The binder covers a patch of TsaE, a tRNA threonylcarbamoyladenosine biosynthesis protein from a Tissierellia bacterium, made up of an exposed β-strand, its neighboring loops and a nearby helix. The surface mixes aliphatic and aromatic side chains with several acidic ones.

Target sequence: MEYRSRSLEDTKQLAQAMAKKRPPIILLEGDLGAGKTTFTRFFAESLGITEPVTSPTFSIVKHYPEPVSFVHMDLYRIEDEEELYHIGFDDYLDADHVLIEWPEVAGDLLPENALRLSIRFDGDERVFEWEEADDPGL

Starting binder, 70 residues: MYYIVFENSDGEQFYAIVPKSLSFSEILAYIKRSERELKEKTGKTYWAALYNDPKAIEGVDYDLEEFLNQ

Here is the predicted structure of the unmutated complex.
Amino acid sequence: MEYRSRSLEDTKQLAQAMAKKRPPIILLEGDLGAGKTTFTRFFAESLGITEPVTSPTFSIVKHYPEPVSFVHMDLYRIEDEEELYHIGFDDYLDADHVLIEWPEVAGDLLPENALRLSIRFDGDERVFEWEEADDPGL
Amino acid sequence: MYYIVFENSDGEQFYAIVPKSLSFSEILAYIKRSERELKEKTGKTYWAALYNDPKAIEGVDYDLEEFLNQ
């Protein structure tokens, strides 16, 4: 499935549609600056989270407790494979929603039951791609 | 050691330090309990950020465990 975003409003509409599915785990792939944090902000806002959702540039994990338990992870800076191995990604199912940026770093540690969303540039536009089973019906 | 910063919308912050031997399940449980206790004691919602760098807490003056045990 493919969705072309020509504006922030287009990205917001996709994020809202994905949030209505109430996915427990999102794996968000894309190059730096492709729009991962923008999508994440709109997604969290659609869940009712009012705190500033920013890229966890120097943090590994952020947790927002209300109105739903939301975990936002960024694996970009994790270089210690032992740290990843001991993290135990299955444990994040004890949050209502988990969104992981740069999930490639975790390899086989990723849950199979996750919504994989990728973002790429196409000129001034963004192209979002996901598996047909995860289609939000836009 | 992992370093945790708890923050609210007014910019008030607390720090905690936990051993890296804890699993993410144990760290998340600690975070959720701490957020609940902070809400009960202050009336404010706190969110949390986890770091592996001690510089994350250099500007944070208040120890969470000291505050909660008062």
């Amino acid at each position: 499935m493919e969705y072309r975003s020509r504006s922030l409003e287009d990205t917001k509409q996709l994020a809202q549609a994905m949030a209505k599915k109430r996915p427990p785990i999102i794996l968000l792939e894309g190059d730096l600056g492709a729009g991962k944090t923008t999508f994440t902000r709109f997604f969290a806002e659609s869940l009712g989270i009012t705190e500033p959702v920013t890229s966890p540039t120097f943090s590994i994990v952020k947790h927002y407790p209300e109105p739903v338990s939301f975990v936002h992870m960024d694996l970009y800076r994790i270089e210690d494979e032992e740290e990843l191995y001991h993290i135990g990604f299955d444990d994040y199912l004890d949050a209502d929603h988990v969104l992981i940026e740069w999930p490639e770093v975790a390899g086989d540690l990723l849950p199979e039951n996750a919504l994989r969303l990728s973002i790429r540039f196409d000129g001034d536009e963004r192209v979002f791609e996901w598996e047909e089973a995860d289609d939000p019906g836009l | 050691m992992y370093y945790i910063v708890f923050e609210n919308s007014d910019g008030e912050q607390f720090y905690a330090i936990v051993p890296k031997s804890l699993s993410f399940s144990e760290i998340l449980a600690y975070i959720k309990r701490s957020e609940r206790e902070l809400k009960e004691k202050t009336g404010k919602t706190y969110w949390a950020a986890l770091y592996n760098d001690p510089k994350a807490i250099e500007g944070v003056d208040y120890d969470l465990e000291e505050f909660l045990n008062q």

All structures here are predicted, and each effect on binding is a computed judgment of the modelled interface, with nothing measured. Each mutant is made from, and compared with, the working design, the best one so far.

At the outset, the binder's third strand pairs with the target strand, Ala48 and Leu50 making backbone hydrogen bonds to target Ile60, Val61 and His63. The binder's first helix lies alongside, presenting side chains from Phe24 to Lys39.

S23G/Y46F leaves predicted binding about unchanged. Binder Ser23 grazes target His86 and Asp91, while glycine grazes only His86; either ring at position 46 just brushes target Pro65. Neither hydroxyl appears important on these peripheral loops, and the starting binder remains the working design.

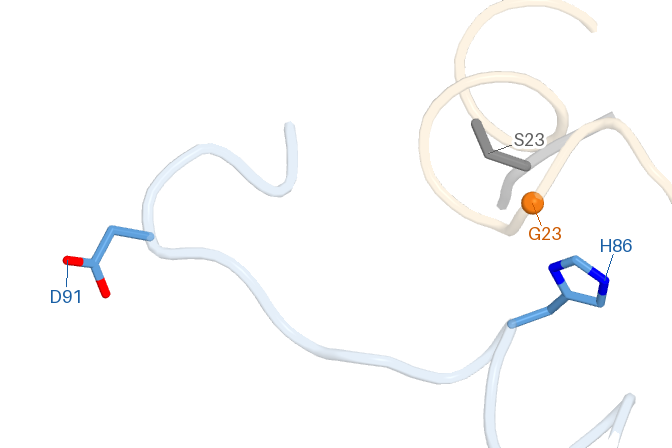
S23G near target His86 and Asp91, with the old side chain gray, the new one orange and target residues blue. Here and below, any dashes link polar atoms that lie close in one sampled model; the description keeps to bonds found in a majority of the models.

K32S/A49W is strongly disfavored by the calculation, which finds no reliable placement for the binder. Binder Lys32 normally rests on target His63 and holds Asp94 through a salt bridge and a hydrogen bond to its backbone. Serine lacks both the reach and the charge, while tryptophan may crowd the spot where binder Ala49 meets target Lys62.

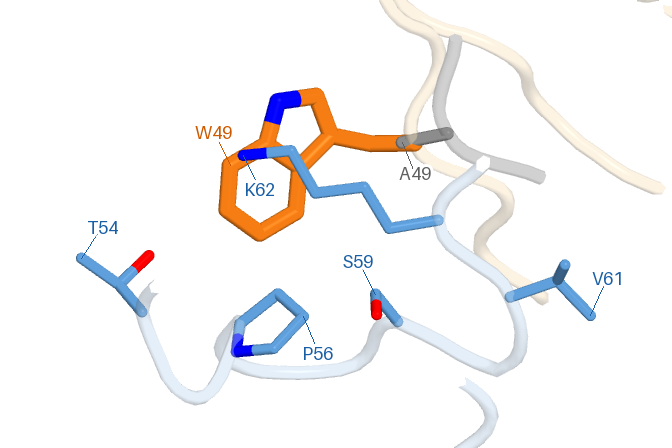
A49W with target Ser59, Val61 and Lys62.

T45Y/L50F ranks far lower, and its bound arrangement is uncertain. In the working design, binder Thr45 touches target Pro65 and hydrogen-bonds to Glu66, and Leu50 lies against target Val61. A rigid ring at either site might obstruct the close approach that strand pairing requires.

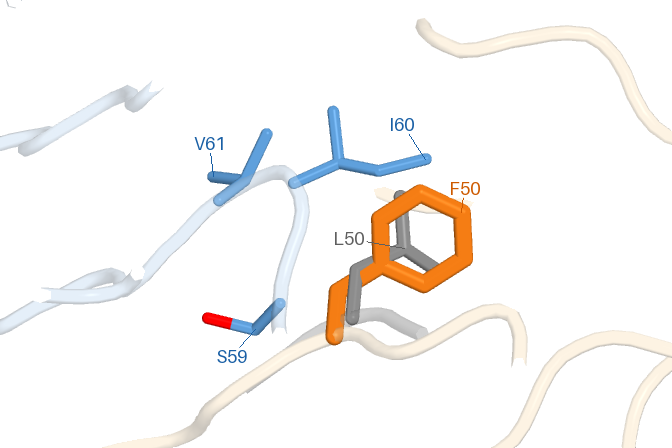
L50F with target Ser59, Ile60 and Val61.

L28I/I31R is predicted to destabilize the complex severely, leaving no well-defined binding mode. Binder Leu28 and Ile31 both lie against target His63, with Leu28 also reaching Val71. Isoleucine branches closer to the backbone than leucine, and arginine brings charge to a nonpolar contact; either could spoil the fit.

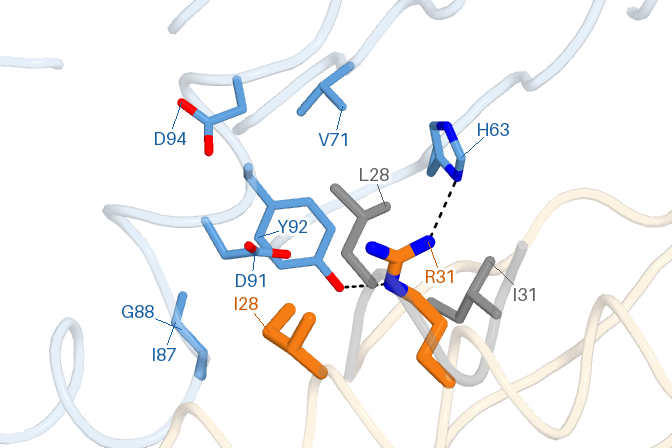
L28I/I31R with target His63, Val71, Tyr92 and Asp94.

F24N/L50M is computed to be highly unfavorable, and the binder cannot be docked with confidence. Binder Phe24 covers a hydrophobic patch of target Val61, Ile87 and Tyr92, which small, polar asparagine would probably leave poorly filled. Methionine keeps position 50 nonpolar, but its own effect cannot be separated.

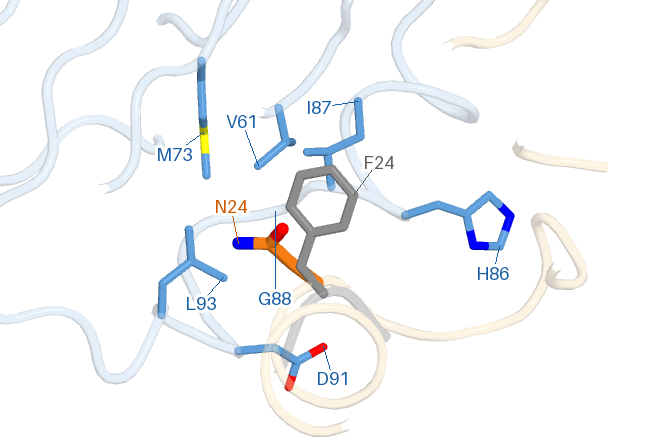
F24N with target Val61, Met73, Ile87 and Leu93.

For L28H/L50F, predicted binding weakens sharply and the placement is again unresolved. Both binder leucines normally contact the target's strands, at Val61, His63 and Val71. Flat rings, one of them polar, may fit poorly where branched aliphatic chains sit.

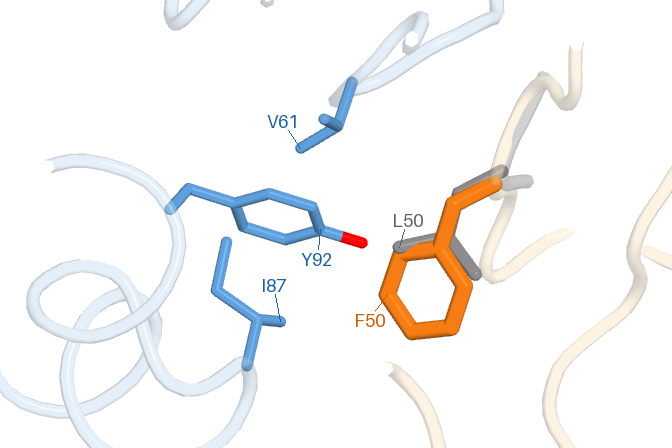
L50F with target Val61, Ile87 and Tyr92.

S25D/E35L ranks much lower, without a trustworthy model of the complex. Binder Ser25 sits against target Asp91, so aspartate would bring like charges together. Leucine, meanwhile, cannot reproduce the hydrogen bond from binder Glu35 to target His63. Either could account for the loss.

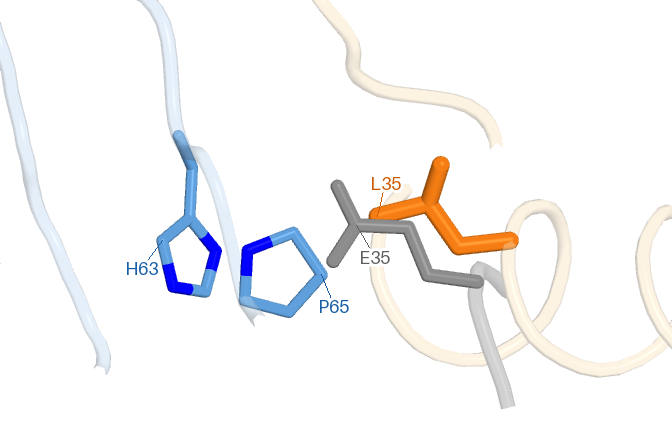
E35L with target His63 and Pro65.

The calculation heavily disfavors Y46Q/A49R and settles on no clear interface. Binder Tyr46 has little contact to lose, though it may support the fold. Arginine in place of Ala49 would put bulk and positive charge beside target Lys62, a plausible source of repulsion.

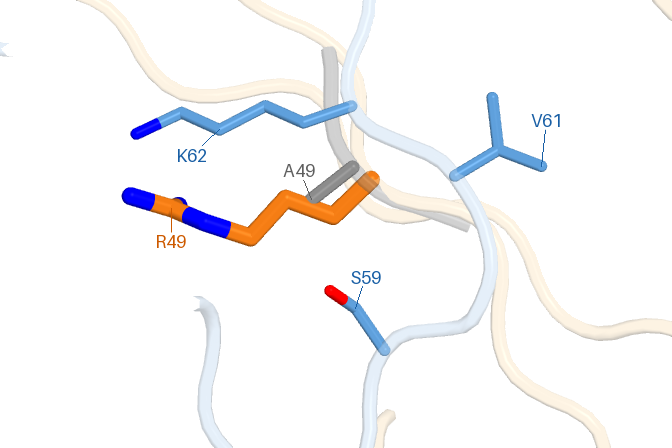
A49R with target Ser59, Val61 and Lys62.

L50K/Y51R is predicted to weaken binding greatly, and the binder's position becomes doubtful. Binder Leu50 covers target Val61, and Tyr51 leans on target Phe58 and Ser59. Flexible, charged side chains are likely poor replacements, since they are costly to withdraw from water.

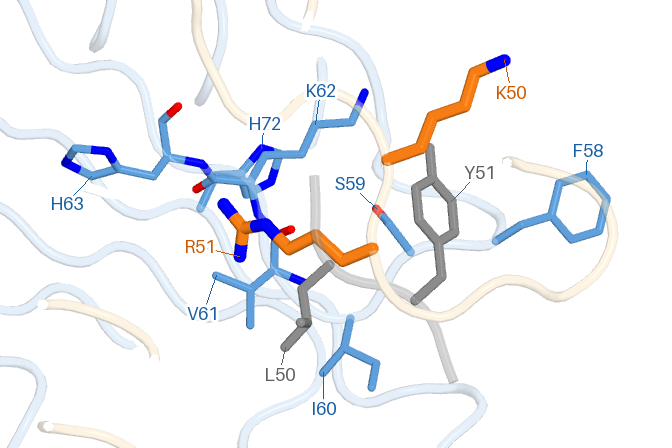
L50K/Y51R laid onto the earlier design's pose, with target Phe58, Ser59, Ile60 and Val61.

L28A/Y46F also ranks far lower, yielding no dependable bound structure. Because Y46F was tolerated alongside S23G, suspicion falls on L28A. Alanine probably leaves a gap where binder Leu28 meets target His63 and Val71.

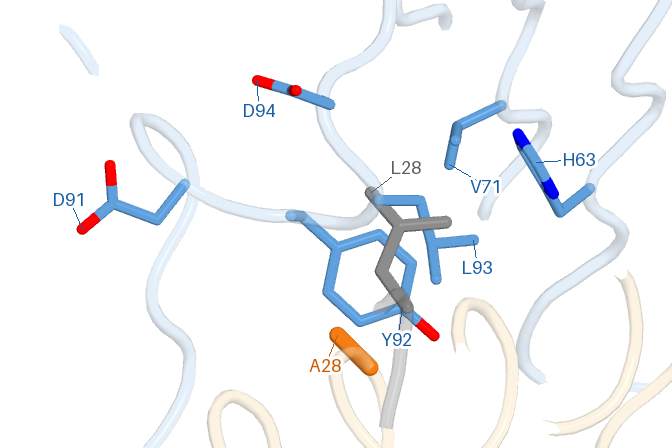
L28A with target His63, Val71 and Asp94.

E35Q/W47V is predicted to strengthen binding and becomes the working design. Binder Gln35 keeps the hydrogen bond to target His63 and the contact with Pro65, and adds a hydrogen bond to the His63 backbone, consistent with an amide's ability to donate as well as accept. Binder Val47 gives up tryptophan's contact with target Pro52 but retains Glu51 and Tyr64, and valine suits a β-strand. Either substitution may supply the gain.

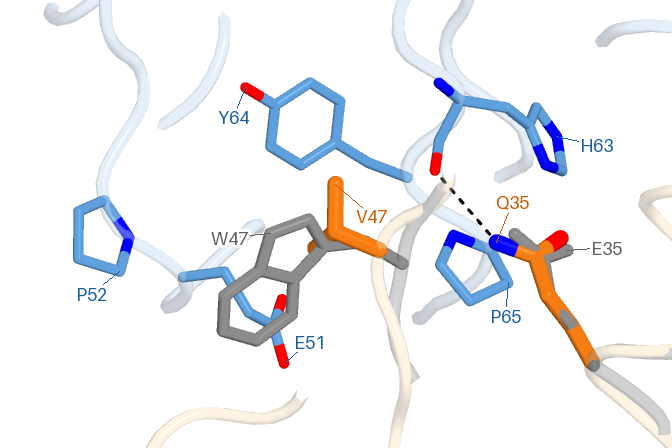
E35Q/W47V with target Glu51, Pro52, His63, Tyr64 and Pro65.

Q35S/T45N is disfavored by the calculation. Binder Ser35 loses the hydrogen bonds to target His63 and only skims Pro65, while Asn45 rests on target Glu66 instead of Pro65. Serine seems too short to bridge the distance that glutamine spans.

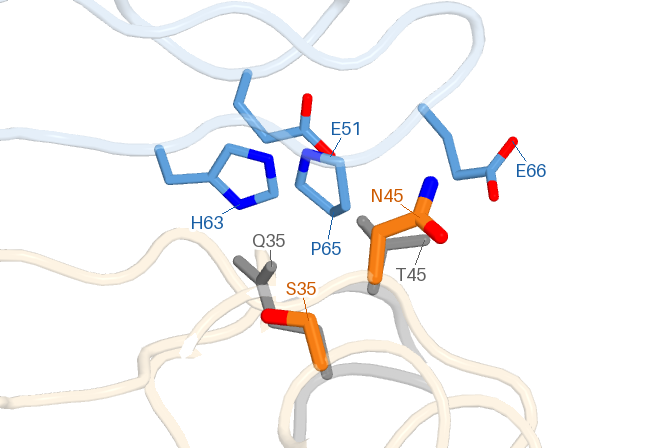
Q35S/T45N with target His63, Pro65 and Glu66.

With F24Y/T45V, the complex is predicted to be much less stable. Binder Phe24, by now nestled among target Val61, Met73, Ile87 and Leu93, gives way to a tyrosine that contacts Ile60 instead, and a hydrogen bond from the binder's Lys20 backbone to target His86 disappears. Val45 still touches target Pro65, so the likelier cause is a hydroxyl that the nonpolar pocket cannot accommodate.

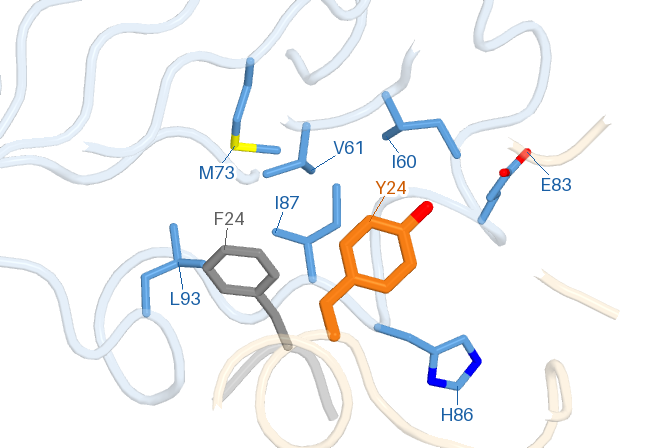
F24Y with target Ile60, Val61, Met73, Ile87 and Leu93.

T45M/V47K ranks lower. Binder Met45 spreads over target Glu51, Pro65 and Glu66, and Ser25 gains contact with Tyr92, including a hydrogen bond to its backbone. Binder Lys47 keeps target Tyr64 but loses Glu51, forming no salt bridge despite the opposite charge. That loss may contribute, though the contacts do not fully explain the result.

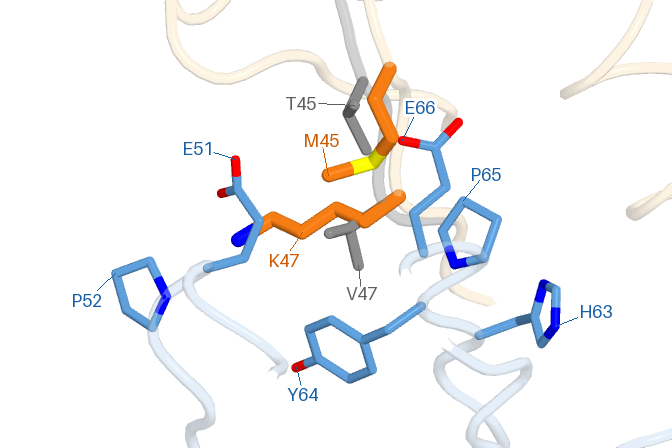
T45M/V47K with target Glu51, Tyr64, Pro65 and Glu66.

E12K/A56I is computed to be favorable, and both substitutions join the working design. Binder position 12 makes no lasting target contact with either side chain. Ile56, on the second helix, just reaches target Phe58, and binder Ser25 settles against Tyr92. These small changes leave the gain largely unexplained; a charge better matched to an acidic target, or better packing within the binder, may play a part.

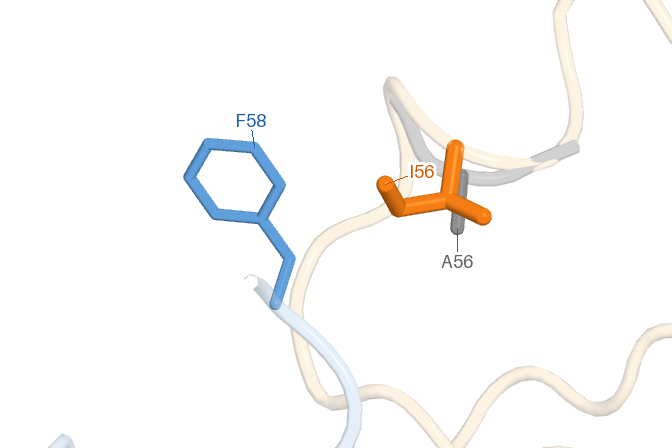
A56I with target Phe58.

T45H/N52K is predicted to weaken binding. Binder Lys52 keeps the contact with target Ile60 and adds a salt bridge to Glu83 and a hydrogen bond to the Arg77 backbone. However, His45 loses the contact with target Pro65 and the hydrogen bond to Glu66 that threonine makes in the working design. The binder's Lys39 salt bridge to Glu66 and Ser25 contact with Tyr92 also vanish, and the losses apparently outweigh the gains.

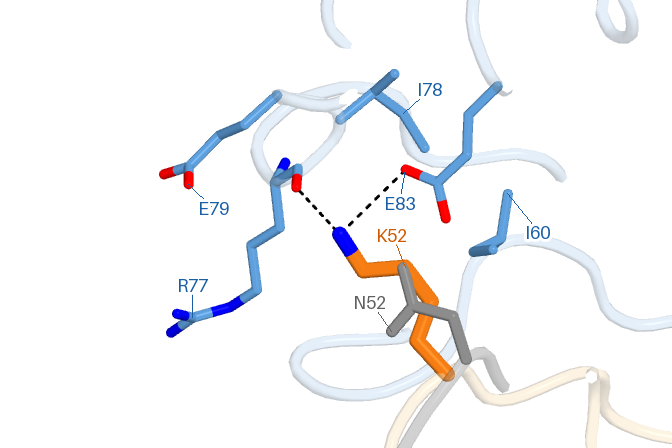
N52K with target Ile60, Arg77 and Glu83.

V47L/A48H ranks far lower. Binder Leu47 touches the same target residues as valine. His48 preserves the backbone pairing with target His63 and adds side-chain contacts with His63 and Tyr92, hydrogen-bonding to the latter. But the binder shifts, forming new contacts elsewhere while Leu28 leaves target His63 and Tyr2 leaves Ile60. The larger residue at 48 may wedge the partners out of alignment.

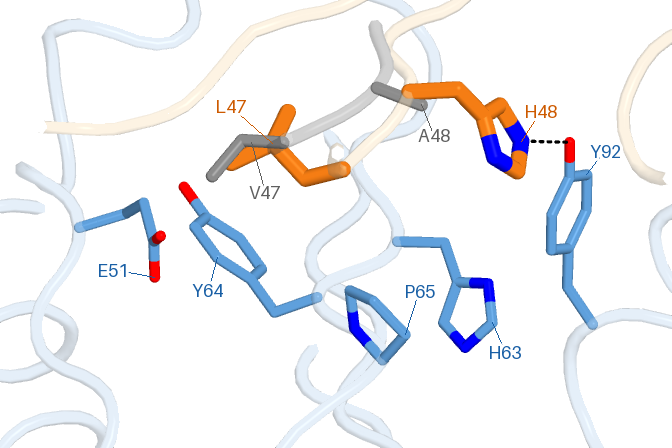
V47L/A48H with target Glu51, His63, Tyr64 and Tyr92.

The calculation is essentially indifferent to S23N/A48G, so the working design stays. Binder Gly48 maintains the backbone bond to target His63, and Asn23 lightly brushes His86 and Ile87. Binder Tyr2 and Ser25 lose touch with target Ile60 and Tyr92, respectively, suggesting that those contacts are secondary.

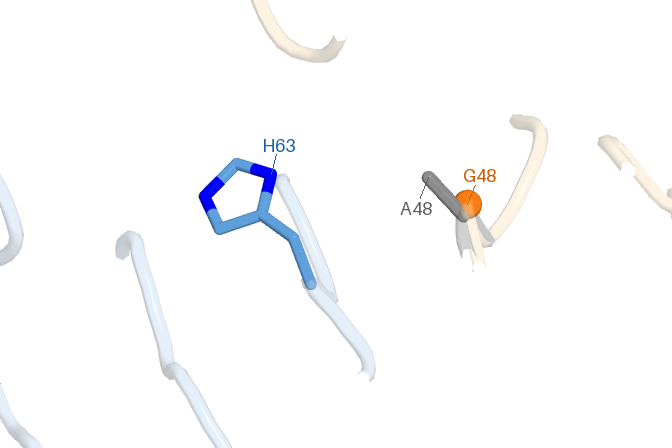
A48G with target His63.

Y2R/A48T is strongly disfavored by the calculation. Binder Arg2 trades tyrosine's packing on target Ile60 and Glu83 for a salt bridge to Glu83, and binder Asn52 also loses Ile60. Thr48 retains its backbone bond to target His63. Uncovering Ile60 may be costly, and crowding at 48 would fit the results with histidine and glycine, but neither substitution is tested alone.

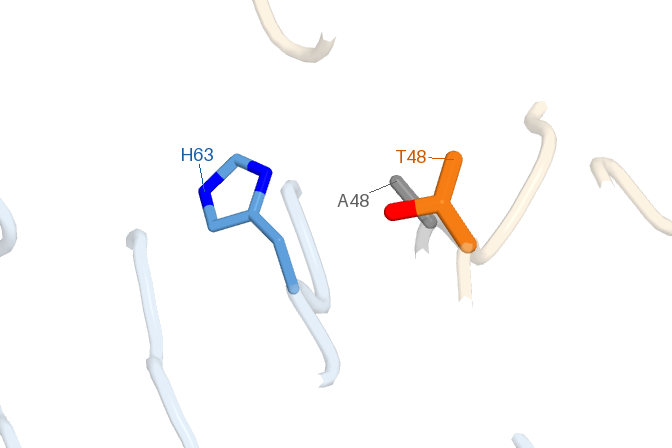
A48T with target His63.

The best design overall carries E12K/E35Q/W47V/A56I. It ranks far above the starting binder, and its interface is predicted with confidence.

Final sequence: MYYIVFENSDGKQFYAIVPKSLSFSEILAYIKRSQRELKEKTGKTYVAALYNDPKIIEGVDYDLEEFLNQ

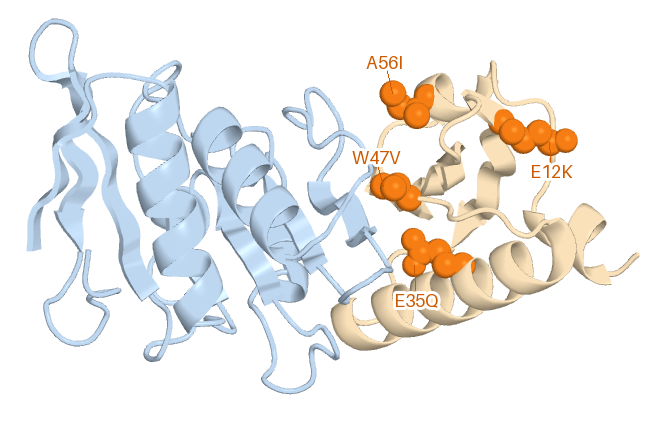
The final complex, with the target pale blue, the binder pale orange and side chains that differ from the start as orange spheres.

For this target, the predictions favor a binder strand paired with target Ile60 to His63 and flanked by a closely fitted helix. On the strand, they favor valine at 47, alanine or glycine at 48, alanine at 49 beside target Lys62, leucine at 50 on Val61, and tyrosine at 51 on Phe58. On the helix, they favor Phe24 in the pocket of target Val61, Met73 and Ile87, aliphatic Leu28 and Ile31 against His63, and Gln35 hydrogen-bonded to that same histidine. Around the rim, binder Lys32 complements target Asp94, Lys39 and Thr45 engage Glu66, and Tyr2 covers Ile60. Lys12 and Ile56 are favored together, for reasons that remain unclear.

Because substitutions come in pairs, individual preferences are inferences. The calculations nonetheless argue against polar groups at 24, reshaping Leu28 or Leu50, shortening position 35, and adding bulk at 48 or 49. They also give no support to gaining a peripheral salt bridge at the expense of existing packing and hydrogen bonds.